The binder covers a largely hydrophobic patch on a short-chain dehydrogenase/reductase (SDR) from Burkholderiales. A target helix lines one side of the patch, with charged residues flanking its nonpolar face. Beside it lie an exposed strand and the target's N-terminal segment.

The target sequence: MARYEFVSPFAKKTAILNNVLKSFDLTGRRALVTGSSTGIGFALARGLGGAGARVILNGRNEARLQDAVRMLREEGIEADAVGFDATSPADVSDAIERIETRIGPIDILVNNAGMQRRAPLEDFSHEQWRELMRTNVDSVFLVGKTVARHMIGRGAGKIIMWRTSSAPRFFSRAMRRSS

The starting design, a 70-residue minibinder: MKKAVLMAAIDENGDEWLLIMRSDGSIILYNSKEKKIKAEAKPDKDAREVLEKFKEIFEKSDGENVAIVD

The two are predicted to dock like this:
Amino acid sequence: MARYEFVSPFAKKTAILNNVLKSFDLTGRRALVTGSSTGIGFALARGLGGAGARVILNGRNEARLQDAVRMLREEGIEADAVGFDATSPADVSDAIERIETRIGPIDILVNNAGMQRRAPLEDFSHEQWRELMRTNVDSVFLVGKTVARHMIGRGAGKIIMWRTSSAPRFFSRAMRRSS
Amino acid sequence: MKKAVLMAAIDENGDEWLLIMRSDGSIILYNSKEKKIKAEAKPDKDAREVLEKFKEIFEKSDGENVAIVD
Repeated sequence: MARYEFVSPFAKKTAILNNVLKSFDLTGRRALVTGSSTGIGFALARGLGGAGARVILNGRNEARLQDAVRMLREEGIEADAVGFDATSPADVSDAIERIETRIGPIDILVNNAGMQRRAPLEDFSHEQWRELMRTNVDSVFLVGKTVARHMIGRGAGKIIMWRTSSAPRFFSRAMRRSS
Repeated sequence: MKKAVLMAAIDENGDEWLLIMRSDGSIILYNSKEKKIKAEAKPDKDAREVLEKFKEIFEKSDGENVAIVD
């Protein structure tokens, strides 16, 4: 039976995650965290690993990804890296299959990649921002669907969609409605 | 029927929208306030239209979304 919990928009994301982690010993569980070589994705992977999970990191930059794996391993966390292009259905399918067969079932997906707002320039137009957001939704959907197919098949799993709003401050004018 | 919430968004009116994959492979866009399916892609059909409707809602969403699915 699939159930979900929707986090209140006013709840602190860190406090909610910490409360979930206190409730669980994640030993023997595997967590895939997309977009996890740096930033909040890395922090989430570190938190899950600290609760006992084997964490699987994902990112576009191989050097950063290997550095992130090394950092977690130095803390005693079991960590692996799997690179894939989240915009490629075949690449996503192949990567998830490799994880499922070589590491084990994905018990927890933190679908974080493409949800972080890292605007490189202040003059990023609202149209460029909108298009980036729409492309990122495609990637999140593809990863989520692919992992969820496995979870539904075995009747177990958790998907966490993590979105931050901190980047929109640079684009608040661009995110406003315009005629 | 087993299902997975793939994505969630709160629109500008406060309505919760869920993008759900059902066990038969169908993809639905669900409005929790109205308790209605607003769009659906049948199993083995392209979900592009459903996803486009979700994108329109998502790009107007200002809030943070975390959905945990059992």

All structures and changes in binding described here were computed, and none was confirmed by measurement. Each mutant was made from the best design so far, the incumbent, and its mutations were kept only if it was predicted to bind better.

## Mutant 1: A4L + E12S

With A4L + E12S, the design was predicted to be a far poorer binder than the incumbent. The binder's Ala4, in its first strand, had rested against the target's Ile152, while loop residue Glu12 only grazed the target's Arg177. The mutant could not be placed reliably on the target. Leucine may have been too bulky for alanine's spot, though the two mutations were not tested apart.

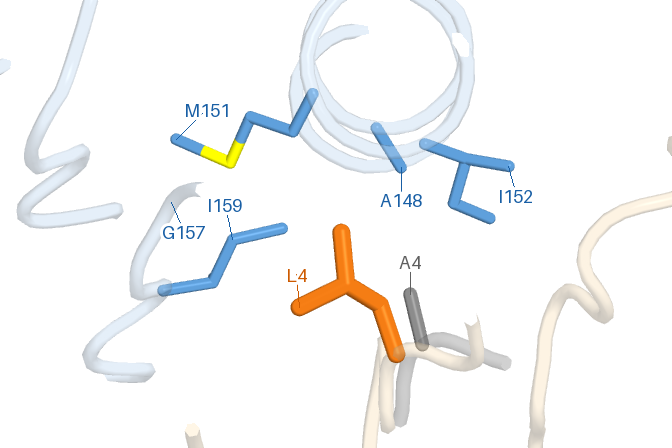
A4L near the target's Met151, Ile152 and Ile159, with the old side chain in gray, the new one in orange and target residues in blue. Dashes in these pictures mark polar contacts in a single prediction; the text goes by what most predictions agree on, which may be fewer bonds.

## Mutant 2: K3F + D70L

Between K3F + D70L and the incumbent, the predicted advantage went to the incumbent. In the binder's first strand, Phe3 reached the target's Met1 and Ala2, where lysine had only brushed Ile152. At the binder's C-terminus, Leu70 made a backbone hydrogen bond to the target's Arg3 and leaned on Glu5, Phe24 and Lys158. However, Asp70's salt bridge to Lys158 was gone, and the added packing may not have repaid that loss.

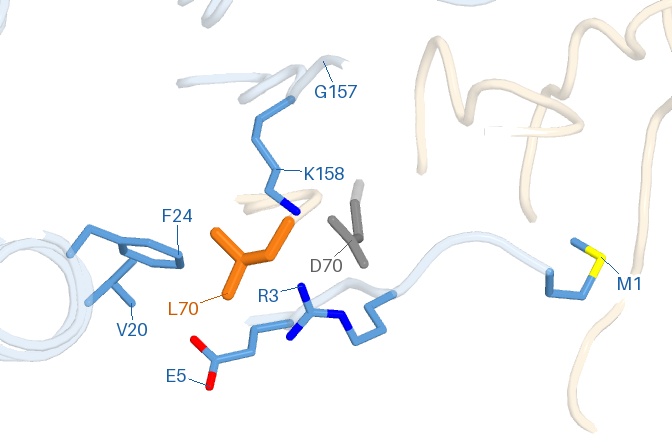
D70L among the target's Arg3, Glu5, Phe24 and Lys158.

## Mutant 3: E64F + D70L

With E64F + D70L, predicted affinity fell. The binder's loop residue Glu64 had formed a salt bridge with the target's Lys13 and a hydrogen bond to the backbone of Ser165. Phenylalanine gave up both and lay against the target's Phe6. Leu70, now touching the target's Ala156, again lacked the bridge to Lys158. That shared loss made D70L a suspect, without clearing its partners.

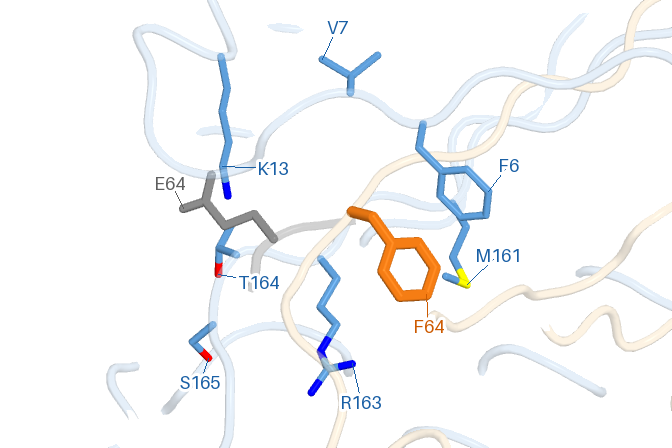
E64F near the target's Phe6, Lys13, Thr164 and Ser165.

## Mutant 4: F58I + K60R

According to the structural model, F58I + K60R left binding about the same. Phe58, on the binder's helix, had contacted the target's Met133, Val137 and Arg163, and the smaller isoleucine kept only Met133. Neither lysine nor arginine at position 60 engaged the target steadily. The binder shifted and shed other contacts too, so the contacts did not explain the tie.

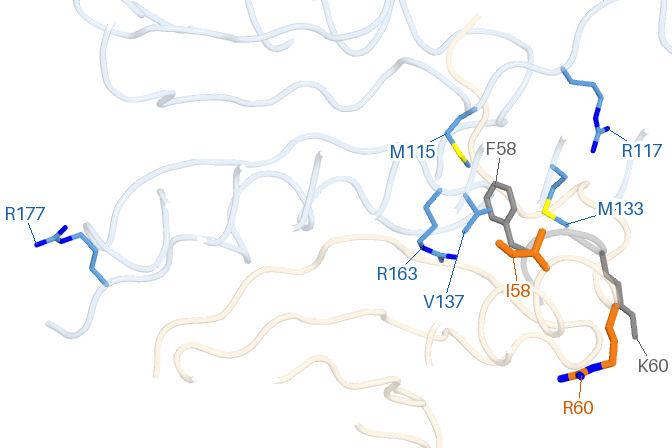
F58I and K60R, shown with the target's Met133, Val137 and Arg163.

## Mutant 5: A8N + L19D

A8N + L19D was expected to make a much poorer binder than the incumbent. The binder's Leu19, in its second strand, had packed against the target's Phe141, and Ala8 lightly touched Phe6 and Met161. No dependable bound structure emerged for the mutant. Burying a carboxylate is costly, so aspartate probably suited this greasy spot badly, and the polar asparagine may have added to the trouble.

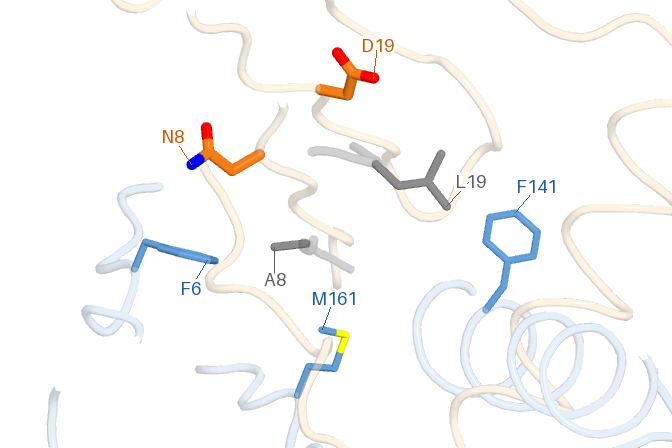
A8N and L19D by the target's Phe6, Phe141 and Met161, with the mutant laid onto the earlier design's pose.

## Mutant 6: E59F + I68W

Set against the incumbent, E59F + I68W came off worse in predicted binding. The binder's helical Glu59 had formed salt bridges with the target's Arg130 and Arg134, whereas phenylalanine simply rested on Met133 and Arg134. In the binder's last strand, Ile68 had packed on the target's Ile160, but tryptophan only skimmed Arg117. The binder also moved, bringing its Glu52 near the like charge of the target's Asp138. Either mutation could have been responsible.

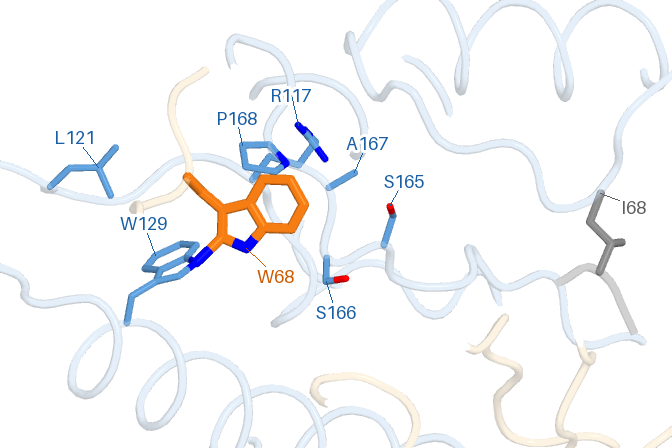
I68W near the target's Arg117, Leu121 and Trp129, with the old binder laid onto the new pose.

## Mutant 7: A4H + L18I

With A4H + L18I, computed affinity dropped sharply, and the model found no convincing way to seat the binder. Ala4 had sat against the target's Ile152, and Leu18, in the binder's second strand, against the target's Tyr4. As with A4L, enlarging position 4 coincided with an unreliable complex. That suggested a tight space, although the branched isoleucine could also have contributed.

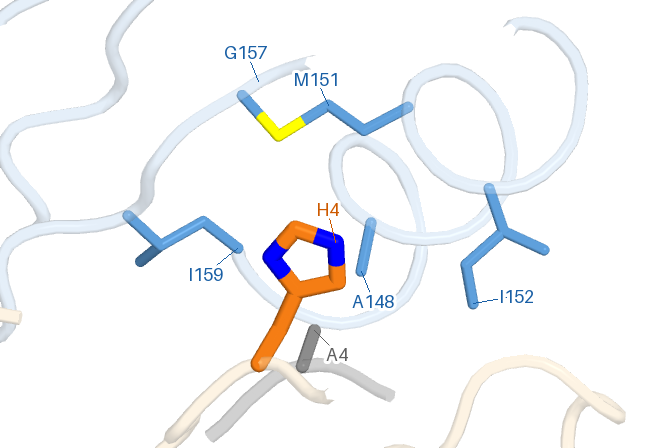
A4H near the target's Ala148, Met151, Ile152 and Ile159.

## Mutant 8: G25D + F58Y

The model indicated that G25D + F58Y increased binding, and this mutant became the incumbent. Gly25, in the binder's third strand, had made no lasting contact, but aspartate formed a salt bridge with the target's Arg149. Tyr58 kept phenylalanine's contacts with the target's Met133, Val137 and Arg163 and added Met161. Both gains plausibly helped, despite a shift that cost the binder's Ala67 its backbone bond to Met161 and its Glu16 a hydrogen bond to the target's Tyr4.

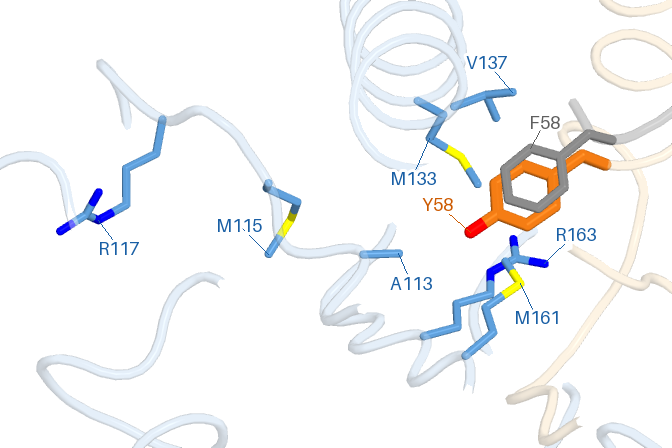
F58Y among the target's Met133, Val137, Met161 and Arg163.

## Mutant 9: E64P + N65F

E64P + N65F was predicted to give a better binder than the incumbent, and both mutations were carried forward. Pro64 traded the salt bridge with the target's Lys13 for packing on Pro9, Phe10 and Ser165, so that bridge was apparently dispensable. At the start of the binder's last strand, Asn65 had made only glancing contacts. Phenylalanine settled against the target's Phe6 and Arg163, with a backbone hydrogen bond to the latter. A stiffer loop and an aromatic ring may together have secured the strand.

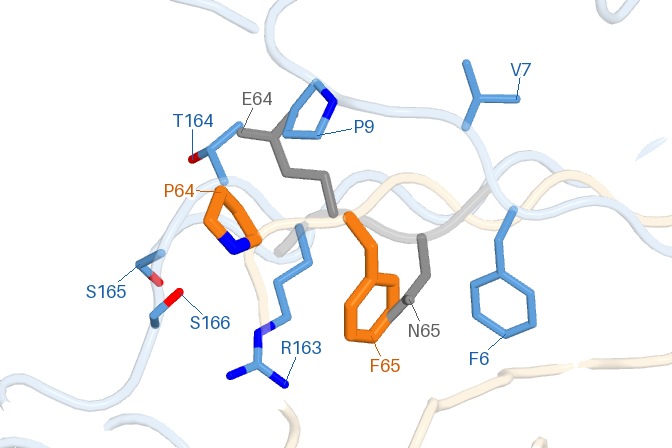
E64P and N65F beside the target's Phe6, Pro9, Arg163 and Ser165.

## Mutant 10: L19A + F65H

For L19A + F65H against the incumbent, the prediction favored the incumbent by a wide margin. The binder's Ala19 no longer reached the target's Phe141. His65 held on to the target's Arg163 but lost Phe6, as did the binder's Ala8 and Ile10 when the pose shifted. Weakening hydrophobic contact in two places at once probably explained the drop.

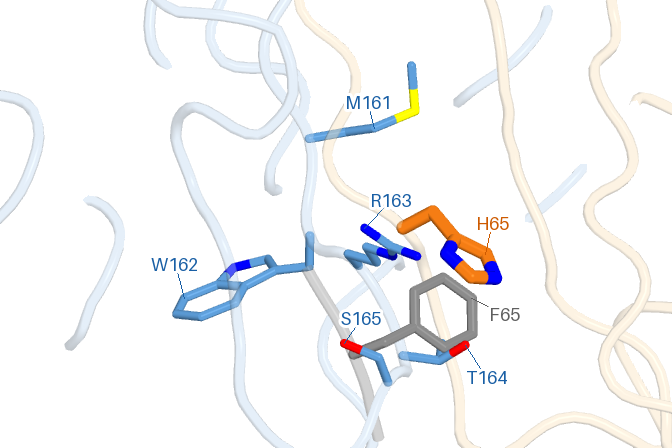
F65H near the target's Met161, Trp162 and Arg163, with the old binder laid onto the new pose.

## Mutant 11: R22M + A67N

With R22M + A67N, modelled affinity declined. Position 22, in the binder's second strand, hardly touched the target's Ile152 before or after. In the last strand, Ala67 had packed on the target's Phe6 and regained its backbone bond to Met161. Asparagine lost both and bonded to the backbone of Ile160 instead, hinting that a larger, polar residue disturbed the strand pairing.

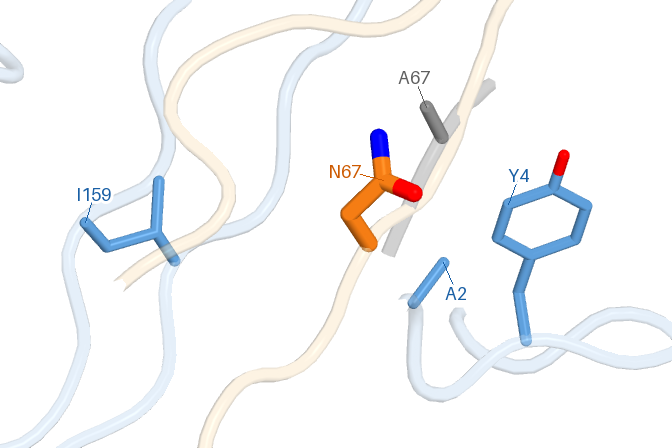
A67N near the target's Ala2, Tyr4 and Ile159, with the old binder laid onto the new pose.

## Mutant 12: K3E + V69I

In the structural model, K3E + V69I left binding essentially unchanged. The binder's Lys3 by now lay against the target's Met1 and Ala2. Glutamate did the same and added a hydrogen bond to the Ala2 backbone. In the last strand, Ile69 kept valine's packing and backbone bond with the target's Ile159 but lost Tyr4. The gain and loss may have cancelled, or both may have been minor.

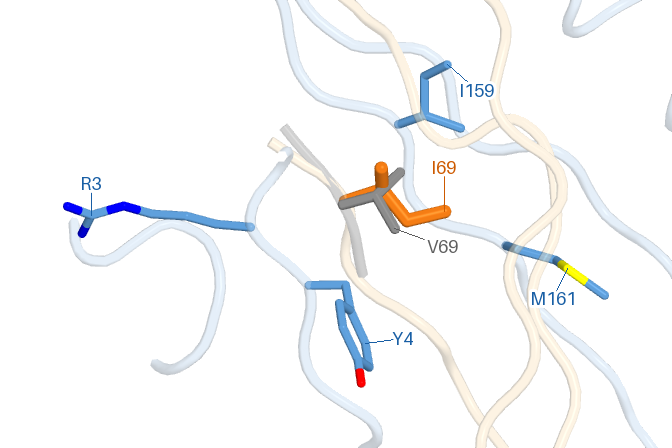
V69I beside the target's Tyr4, Ile159 and Met161.

## Mutant 13: K3A + E59I

K3A + E59I was expected to be a poorer binder than the incumbent. The binder's Ala3 lost touch with the target's Met1 and Ala2. Ile59 lay against the target's Arg130 and Arg134 but could not pair with their charges, although the binder's Glu56 picked up a bridge to Arg130. Together with E59F, this suggested that the arginines favor an acid at position 59, though shortening Lys3 may also have hurt.

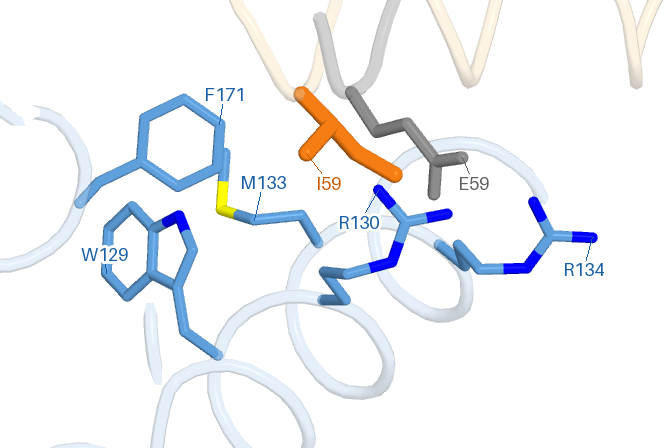
E59I beside the target's Arg130, Met133 and Arg134.

## Mutant 14: M7K + S32E

Comparing M7K + S32E with the incumbent, the computed advantage lay heavily with the incumbent. Met7, in the binder's first strand, had nestled among the target's Val137, Val140, Phe141 and Met161, while loop residue Ser32 hydrogen-bonded to the target's Tyr4. The mutant's placement was too uncertain to interpret. A charged lysine in that hydrophobic hollow seemed the likelier cause, but replacing the serine may have mattered too.

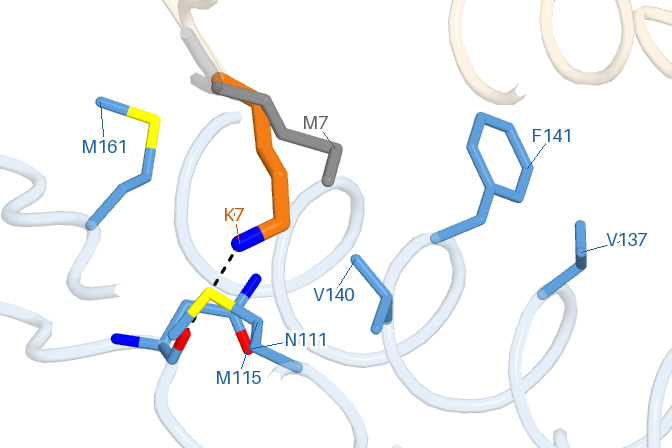
M7K among the target's Val137, Val140, Phe141 and Met161.

## Mutant 15: K3E + V69F

With K3E + V69F, predicted affinity rose, and the mutant took over as incumbent. The binder's Glu3 again hydrogen-bonded to the backbone of the target's Ala2. Phe69 preserved valine's contacts with the target's Tyr4 and Ile159 and extended to Met161. Because K3E + V69I had only tied against the same incumbent, the difference could be traced to position 69, where the ring probably filled the space better than isoleucine.

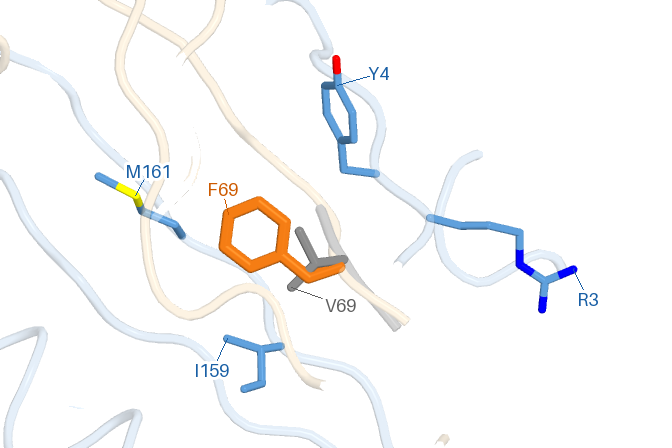
V69F beside the target's Tyr4, Ile159 and Met161.

## Mutant 16: M7L + S61E

According to the model, M7L + S61E greatly decreased binding. The binder's Leu7 still touched the target's Val140, Phe141 and Met161 but missed Val137. Loop residue Ser61 had a hydrogen bond involving backbone with the target's Arg163, whereas glutamate made no stable contact. The pose shifted, and the binder's Tyr58 lost its contact with Met161 and its hydrogen bond to Arg163. Methionine's flexible reach may have been hard to replace, but the loop mutation could equally have been at fault.

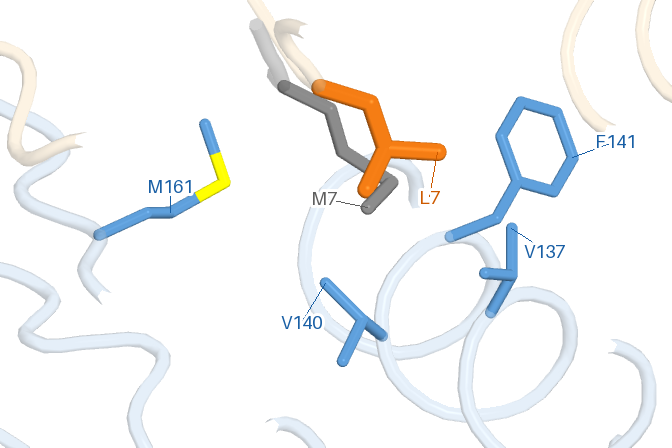
M7L among the target's Val137, Val140, Phe141 and Met161.

## Mutant 17: E16Q + F65S

E16Q + F65S was predicted to bind less well than the incumbent. In the binder's second strand, Gln16 still touched the target's Tyr4 but lost glutamate's hydrogen bond to it, along with the contact to Phe6. Ser65 retained the backbone bond to the target's Arg163 but none of phenylalanine's packing on Phe6, Met161 and Arg163. As with histidine, keeping the backbone bond seemed not to be enough.

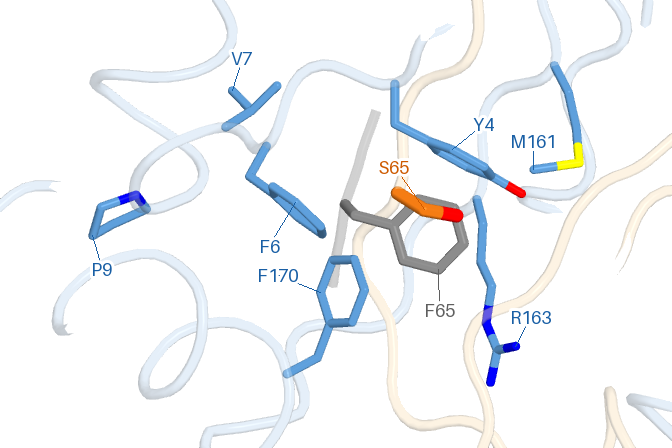
F65S near the target's Phe6, Met161 and Arg163.

## What the target wants

The best design overall was mutant 15, which carried K3E + G25D + F58Y + E64P + N65F + V69F. It was predicted to bind far better than the start, with a confidently modelled interface.

Its sequence: MKEAVLMAAIDENGDEWLLIMRSDDSIILYNSKEKKIKAEAKPDKDAREVLEKFKEIYEKSDGPFVAIFD

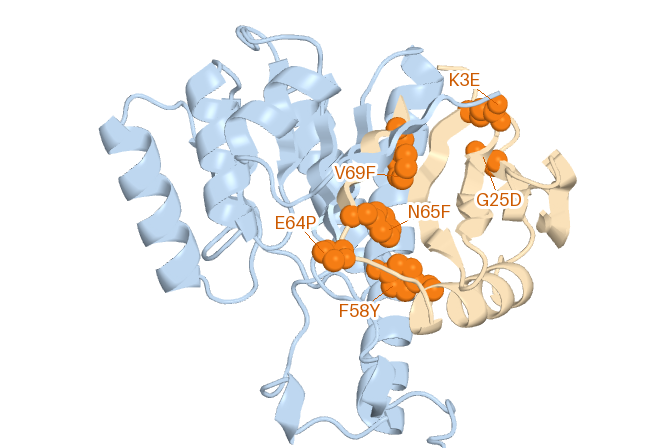
The final complex, with the target in pale blue, the binder in pale orange and side chains that differ from the start as orange spheres.

The predictions favored a hydrophobic center, with the binder's Met7 and Leu19 against the target's Phe141 and its neighbors, and a small Ala4 against Ile152. The binder's last strand paired with target backbone on both sides, along Arg3 to Val7 and Ile159 to Arg163. Here the favored pattern was Pro64 leading into Phe65, a small Ala67, an aliphatic Ile68 and Phe69. Both phenylalanines, like Tyr58 on the helix, converged on the target's Met161.

Around the rim, the predictions favored acids facing the target's basic residues: Asp25 for Arg149, Glu59 for Arg130 and Arg134, and Asp70 for Lys158. Because mutations came in pairs, most of these preferences remained inferences, with the comparison at position 69 the cleanest.

The modelled results argued against adding bulk at binder position 4, putting charge at 7 or 19, shrinking 19, making 65 or 67 polar, and swapping the acids at 59 and 70 for hydrophobic residues.